# Designing a minibinder for a Thermococcus deoxyribonuclease

The starting design is a 91-residue minibinder that lays two helices against its target, a type I site-specific deoxyribonuclease from an unclassified Thermococcus, or possibly one domain of it. All structures and binding changes here are computed, and none was measured in the lab.

Target: MWGTLRIPVSRELLETIEYTKKISTRISNEEATKQHLILPLLQVLGWDINNPDEVYPEATSSNGQRPDYVLKVNYRPVAFLEAKNAKSKIFRGNKVILRHARQLLGYCFEEGVALGILTNGIQWALLKTFEPWKKIEDRVLVAVDLRVQDIEEAAERLVWFSRRSIRTYYSSGIQIPKEYSEISRTPRKYQPRGLL

Starting design: MTSLERLAELRAELKRSYRRHQAQADATIDEFEASGRELSDEEVEELSAAVGRVDDRFAQEKVRLADQIKAQEAKIDAETGGRVDLYPLFP

This is the structural model for those sequences.
């Protein structure tokens, strides 16, 4: 793994994760989830949540065609973020909930945006929008669950949602560790092969 | 038609294909989620397999269109010396 870009985990990120876990038990609707769980984490991940040229909240329409936030770099959309309330899972075990993932990637696909973020503030998924030869499960680049992963592991994974990481994804071939695609670290040597 | 107009038409065709695909996937998901209960691990695997079969029905059309879009983006890139930002879906 020599030459892999490492993005340091800040003390502020660790503190924000702990606070997020603490208050999440008191959060039960989507607007409270966005305000108190999602936006604070985006802030410490380097997104200026007060700047509409970096984090743009979309209006809900009867068409249902807009994400909750558009993340921008240099005035250009680089990721769409779809929020669910803190009580709604986005993962069931190691599998992203297909309805939520497909809704988000539909938004991304319609607008030509290569990355999607699906989150309830506690679980986070970074998704690649278009790989028609892969199932949705194989398009999850990073999976986070603040209630399952210890704080250091969660923070190392959350760094890939940072403004710096997403900008770098578009400009280079930086590779995310493959084990980050699943909530549970399942060693590959234990996955059955040839059971057919 | 211009190279940019052709790219727009190819992207629109892929969007229509995706909408048809998504409608069938949504119908499948609706069946599994009709009760409102949390799905068991077995039901999650069955849902994944069922949606995978829907995905397979659309995969060849999407691959063909994606290849055509990549080719058209490359043509425009060559024609413009890379000065037009196309926001490619496949970075």
């Amino acid at each position: 793994m020599w030459g892999t870009l490492r993005i340091p985990v800040s003390r502020e990120l660790l503190e924000t994760i702990e606070y997020t876990k603490k208050i999440s038990t008191r959060i039960s609707n989507e607007e409270a989830t966005k305000q108190h769980l999602i936006l604070p984490l985006l802030q410490v991940l380097g997104w200026d949540i007060n700047n509409p040229d970096e984090v743009y909240p979309e209006a809900t329409s009867s068409n249902g065609q807009r994400p909750d936030y558009v993340l921008k770099v240099n005035y250009r959309p680089v990721a769409f973020l779809e929020a669910k309330n803190a009580k709604s899972k986005i993962f069931r075990g190691n599998k992203v909930i297909l309805r939520h993932a497909r809704q988000l990637l539909g938004y991304c696909f319609e607008e030509g945006v290569a990355l999607g973020i699906l989150t309830n503030g506690i679980q986070w998924a970074l998704l690649k929008t278009f790989e028609p030869w892969k199932k949705i499960e194989d398009r999850v680049l990073v999976a986070v669950d603040l209630r399952v992963q210890d704080i250091e592991e969660a923070a190392e994974r959350l760094v890939w949602f940072s403004r710096r990481s997403i900008r770098t994804y578009y400009s280079s071939g930086i590779q995310i560790p493959k084990e980050y695609s699943e909530i549970s670290r399942t060693p590959r040597k234990y996955q059955p092969r040839g059971l057919l | 038609m211009t190279s940019l107009e052709r790219l727009a038409e190819l992207r629109a065709e892929l969007k229509r294909s995706y909408r048809r695909h998504q409608a069938q996937a949504d119908a499948t998901i609706d069946e599994f989620e009709a009760s409102g209960r949390e799905l068991s691990d077995e039901e999650v695997e069955e849902l994944s397999a069922a949606v995978g079969r829907v995905d397979d029905r659309f995969a060849q059309e999407k691959v063909r269109l994606a290849d055509q879009i990549k080719a058209q983006e490359a043509k425009i890139d060559a024609e413009t010396g890379g000065r037009v930002d196309l926001y490619p879906l496949f970075p």

The binder's first helix runs along the target's R99, R102, F109 and E110. Its second reaches from target R92 and K95 to F130, P132 and W133, and its tail touches target R76. Each candidate is made from the best design so far and compared with it.

## K62→F

Binder K62, in the second helix, rests against target F130 and P132. What does a phenylalanine do here?

Prediction: Computed binding goes up, and the mutation is kept. F62 contacts target F109, P132 and W133, and binder F58 also reaches F109. A ring probably suits this nonpolar patch better than a flexible, charged chain.

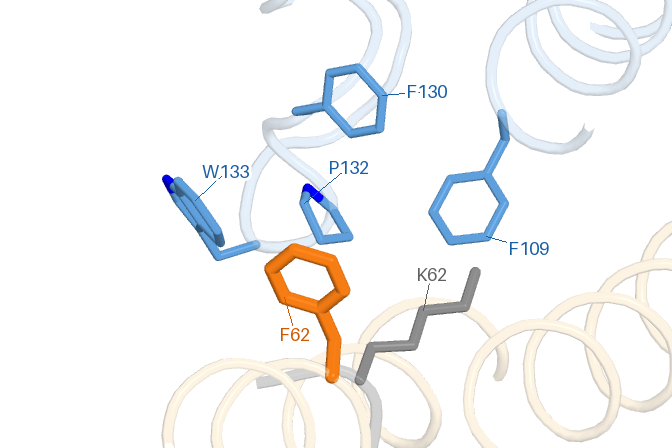
K62→F near target F109, F130, P132 and W133, with the old side chain gray, the new one orange and target residues blue. Dashes in these pictures mark polar contacts in a single prediction; a bond that most other predictions lack is treated as absent in the text.

## E33→N

Binder E33, in the first helix, forms a salt bridge with target R99. How does a shorter, neutral asparagine fare?

Prediction: Computed binding goes down. N33 makes no lasting contact, and binder I29 and E38 lose their hold on target R99 and R92. Losing the charge pair may loosen this end of the interface.

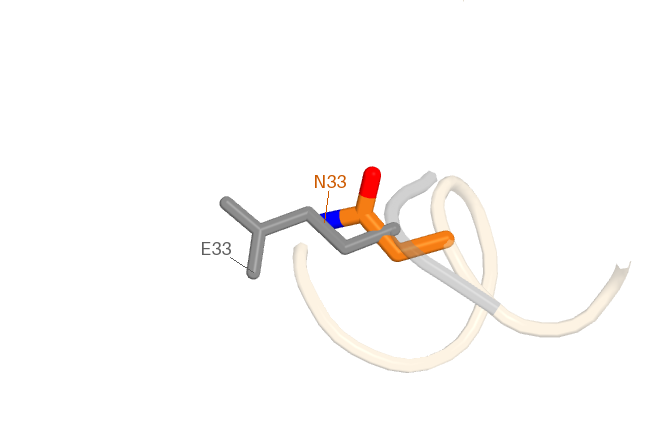
E33→N, with the old binder laid onto the new pose and no target residue close enough to draw.

## L14→F + V51→E

Binder L14 touches target F109, and binder V51 touches target R102. What follows from enlarging one and charging the other?

Prediction: The pair lowers computed binding. F14 reaches target F109 and P132, but binder F58 and F62 lose F109. E51 lies against target L98 without pairing with R102. Either crowding around F109 or a charge beside a leucine could be responsible.

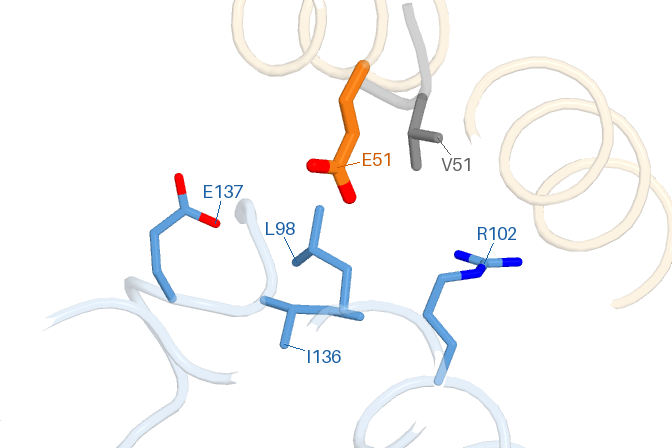
V51→E with target L98, R102, I136 and E137.

## R19→E + E38→K + E45→T

Binder R19, E38 and E45 form salt bridges with target E110, R92 and K95, respectively. What if two charges are reversed and the third removed?

Prediction: Computed binding falls sharply, and the binder can no longer be placed reliably. Repulsion from target E110 and R92 is a plausible cause, though no single mutation can be blamed.

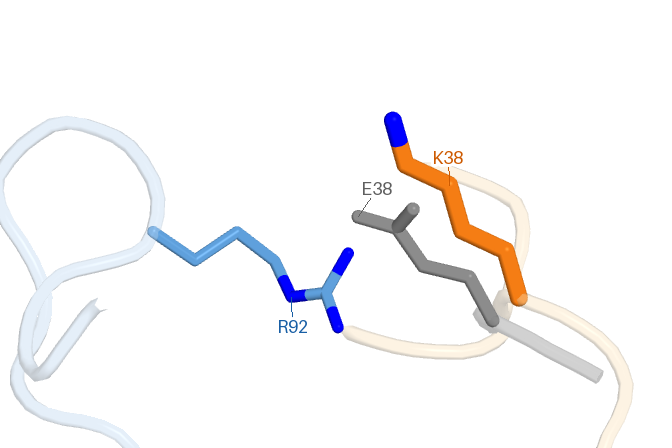
E38→K beside target R92.

## Q22→D + F62→K

Binder Q22 hydrogen-bonds to target R102, while binder F62 meets target F109, P132 and W133. How do an aspartate and the original lysine compare?

Prediction: There is a large drop in computed binding, with no trustworthy pose. Giving up the ring probably hurts, but the starting design also has K62, so D22 may contribute.

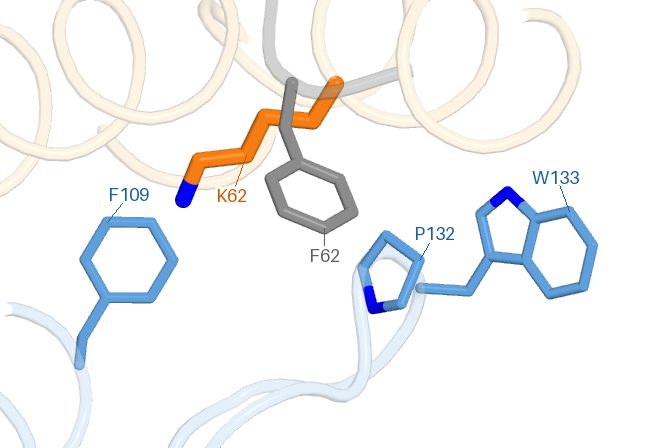
F62→K with target F109, P132 and W133.

## Q22→T + E33→P + L89→F

Binder Q22 and E33 engage target R102 and R99, and L89 in the tail leans on target F130. What does replacing all three do?

Prediction: Computed binding holds about level, so the candidate is set aside. T22 and P33 only graze their arginines, while F89 meets target F109 and G112. New polar contacts with target R92 and K135 may offset the losses. The E33 salt bridge appears dispensable in this combination.

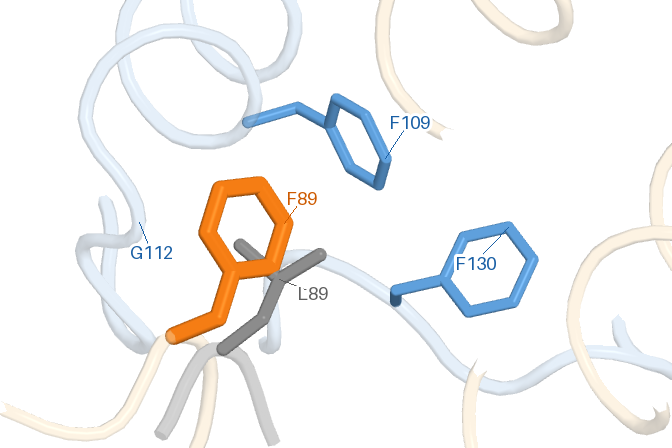
L89→F with target F109, G112 and F130.

## F62→M

Binder F62 sits against target F109, P132 and W133. How does methionine, nonpolar but flexible, compare?

Prediction: Computed binding declines. M62 touches target F109, F130 and P132 but misses W133. Since lysine also misses it, a broad ring that reaches the tryptophan seems the best fit of the three.

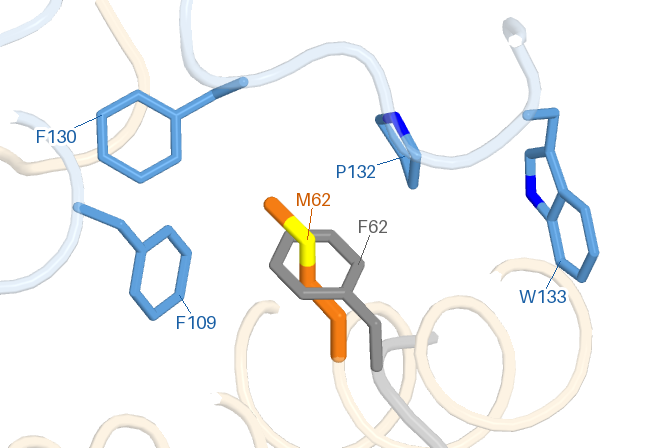
F62→M with target F109, F130, P132 and W133.

## R19→W + D26→S

Binder R19 pairs with target E110, and binder D26 brushes target R99. What happens when both become neutral?

Prediction: Little changes in computed binding, and neither mutation is kept. S26 has no stable partner. W19 lies against target G106 and hydrogen-bonds to E110, perhaps standing in for the salt bridge.

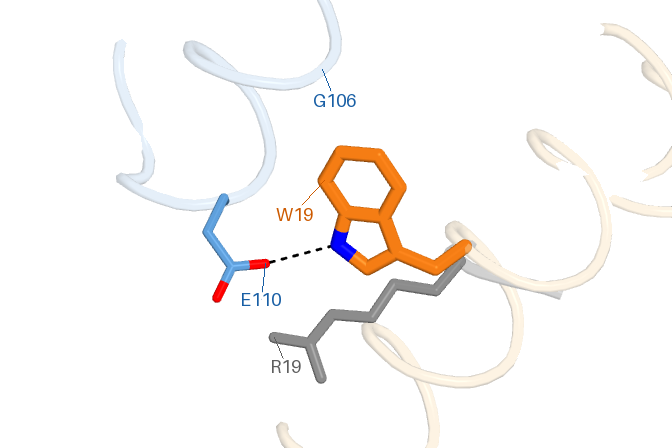
R19→W with target G106 and E110.

## Y87→H

Binder Y87, in the tail, rests on target R76. What does a smaller ring do?

Prediction: Computed binding is essentially unchanged, and Y87 stays. H87 loses the contact, suggesting that it contributes little.

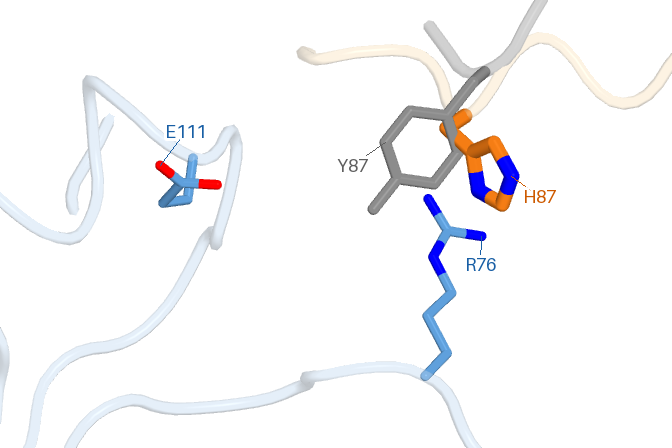
Y87→H with target R76 and E111.

## Q22→K + E38→D + E45→Y

Binder Q22 hydrogen-bonds to target R102, and binder E38 and E45 pair with target R92 and K95. How do lysine, aspartate and tyrosine fare in their places?

Prediction: Together they bring computed binding down. K22 only skims target R102 and G106, and neither D38 nor Y45 holds a contact. The lost salt bridges and a positive charge near R102 are both possible causes.

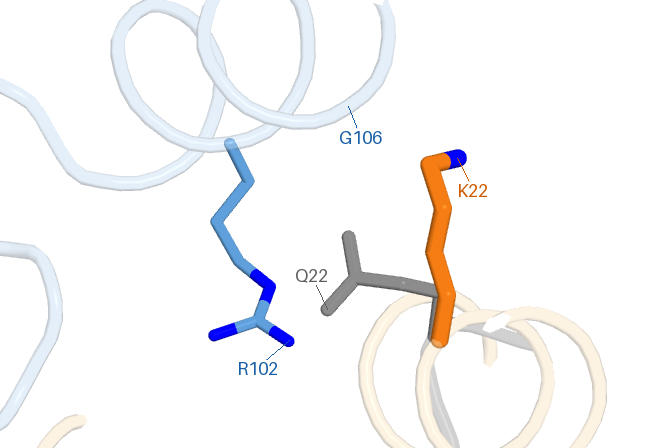
Q22→K with target R102 and G106.

## L47→R

Binder L47, in the second helix, touches target L98. What does an arginine change?

Prediction: Computed binding stays about the same, so L47 remains. R47 still touches L98, probably through the nonpolar part of its chain.

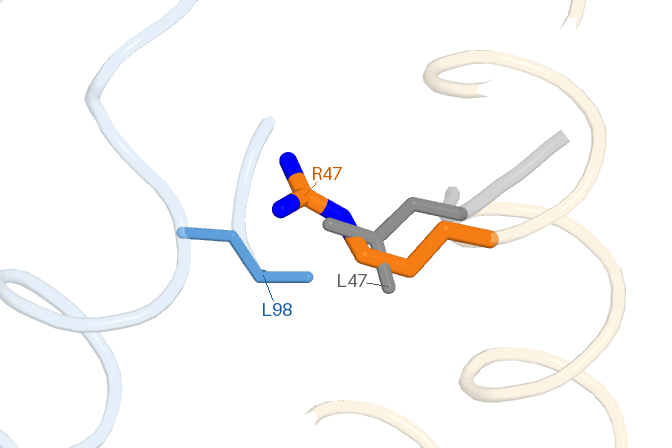
L47→R beside target L98.

## L89→S + F90→Y

Binder L89 and F90 both contact target F130. What comes of shrinking one and adding a hydroxyl to the other?

Prediction: Computed binding rises, and both mutations carry forward. S89 just brushes target G112, while Y90 spans F109 and F130. Binder D56, F58 and V63 also gain contacts with target W133, F130 and P132. A smaller neighbor may let the ring settle, but neither mutation is tested alone.

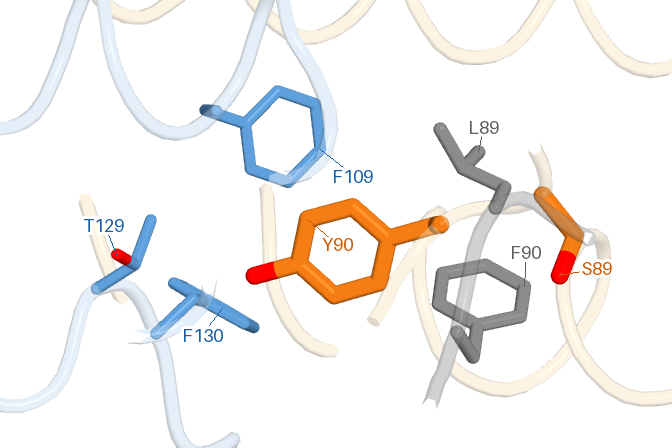
L89→S + F90→Y with target F109, T129 and F130, the old binder laid onto the new pose.

## Q22→A + Q60→S

Binder Q22 hydrogen-bonds to target R102, and binder Q60 now touches target W133. What is the effect of shortening both?

Prediction: Up goes computed binding, and this becomes the best design so far. A22 scarcely reaches R102, and S60 still touches W133. Binder Y18 now hydrogen-bonds to R102, and binder D55 pairs with target R139. The smaller side chains may let the helices reseat, though their separate effects are unknown.

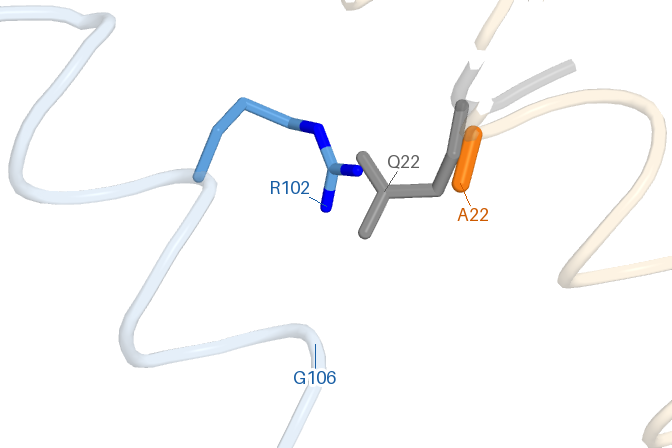
Q22→A with target R102 and G106.

## L39→Y + E45→D + A59→I

Binder L39 and E45 lightly touch target R92 and K95, while binder A59 sits against target P132 and W133. How do two larger residues and a shorter acid fare?

Prediction: Computed binding goes down steeply, and the pose shifts. Y39 finds no regular partner, D45 pairs with K95, and I59 still meets P132 and W133. The binder's Y18 and D55 lose their bonds to target R102 and R139, with D55 switching to R102. Bulk at position 59 may displace the helix, but the other mutations could share the blame.

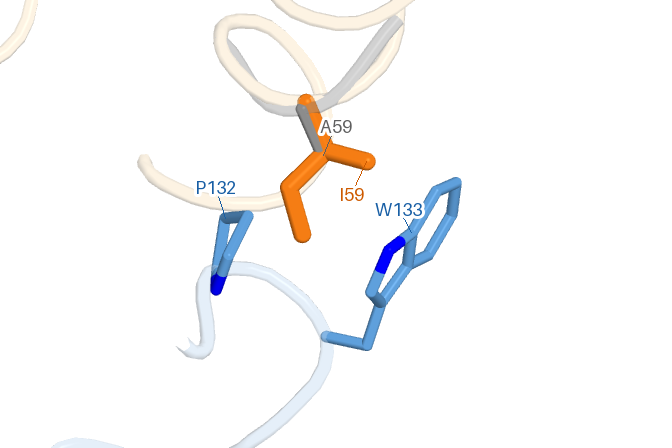
A59→I with target P132 and W133, the old binder laid onto the new pose.

## H21→W + D55→Q + V63→K

Binder H21 has no consistent partner, binder D55 pairs with target R139, and binder V63 touches target P132. What do tryptophan, glutamine and lysine bring?

Prediction: The three raise computed binding and are kept. W21 lies against target R102 and I136, and K63 against W133. Q55 hydrogen-bonds to the backbone of target P132 and K134 and nestles against W133, K134 and K135. An amide can donate hydrogen bonds that aspartate cannot, which may suit this loop, but the gain belongs to the set.

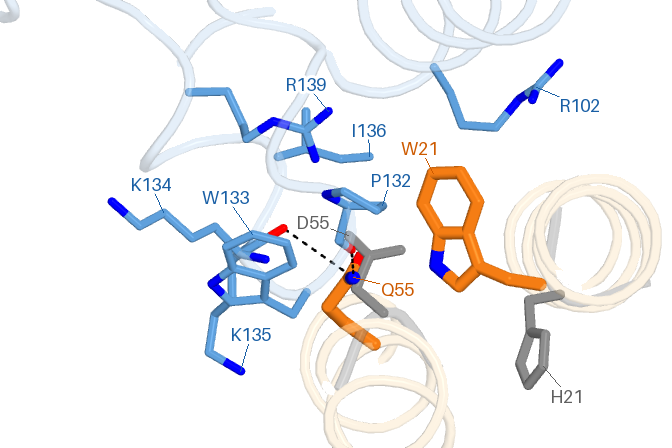
H21→W and D55→Q with target R102, P132, W133, K134, K135, I136 and R139.

## The final design

The best design overall carries H21→W + Q22→A + D55→Q + Q60→S + K62→F + V63→K + L89→S + F90→Y. Its computed binding is far above that of the start, and its interface is predicted with confidence.

Final design: MTSLERLAELRAELKRSYRRWAAQADATIDEFEASGRELSDEEVEELSAAVGRVQDRFASEFKRLADQIKAQEAKIDAETGGRVDLYPSYP

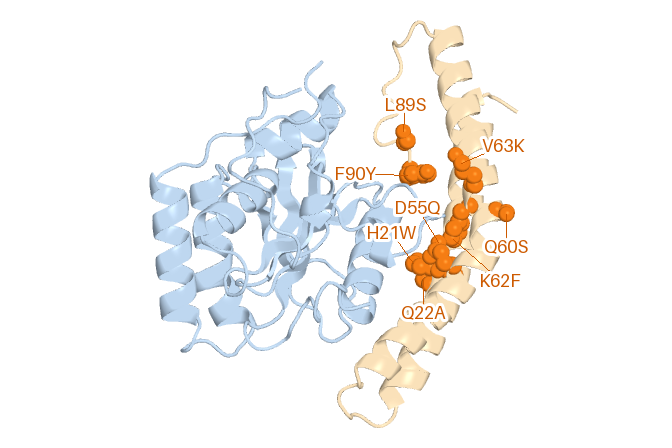
The final complex, with the target pale blue, the binder pale orange and side chains that differ from the start as orange spheres.

## What this target wants

The predictions favor aromatic coverage of the target's F109, F130, P132 and W133. The clearest case is binder position 62, where phenylalanine beats lysine and methionine. Binder L14, Y18 and Y90 cover more of this patch.

With evidence only from combined mutations, they also favor a large ring at binder position 21 against target R102 and I136, an amide at 55 for the target's loop backbone, lysine at 63 along target W133, and small residues at 22, 60 and 89.

Around the target's R92, K95, R99 and R102, the favored design offers acids at binder positions 26, 30, 33, 38, 41 and 45. Target E110 is met by a hydrogen-bond donor at binder position 19. Positions 47 and 87 appear tolerant.

The predictions argue against asparagine at 33 and against reversing the charges at 19 and 38 while removing the one at 45. Extra bulk at 14 or 59 and an acid at 51 also warrant caution, although each appears only alongside other mutations.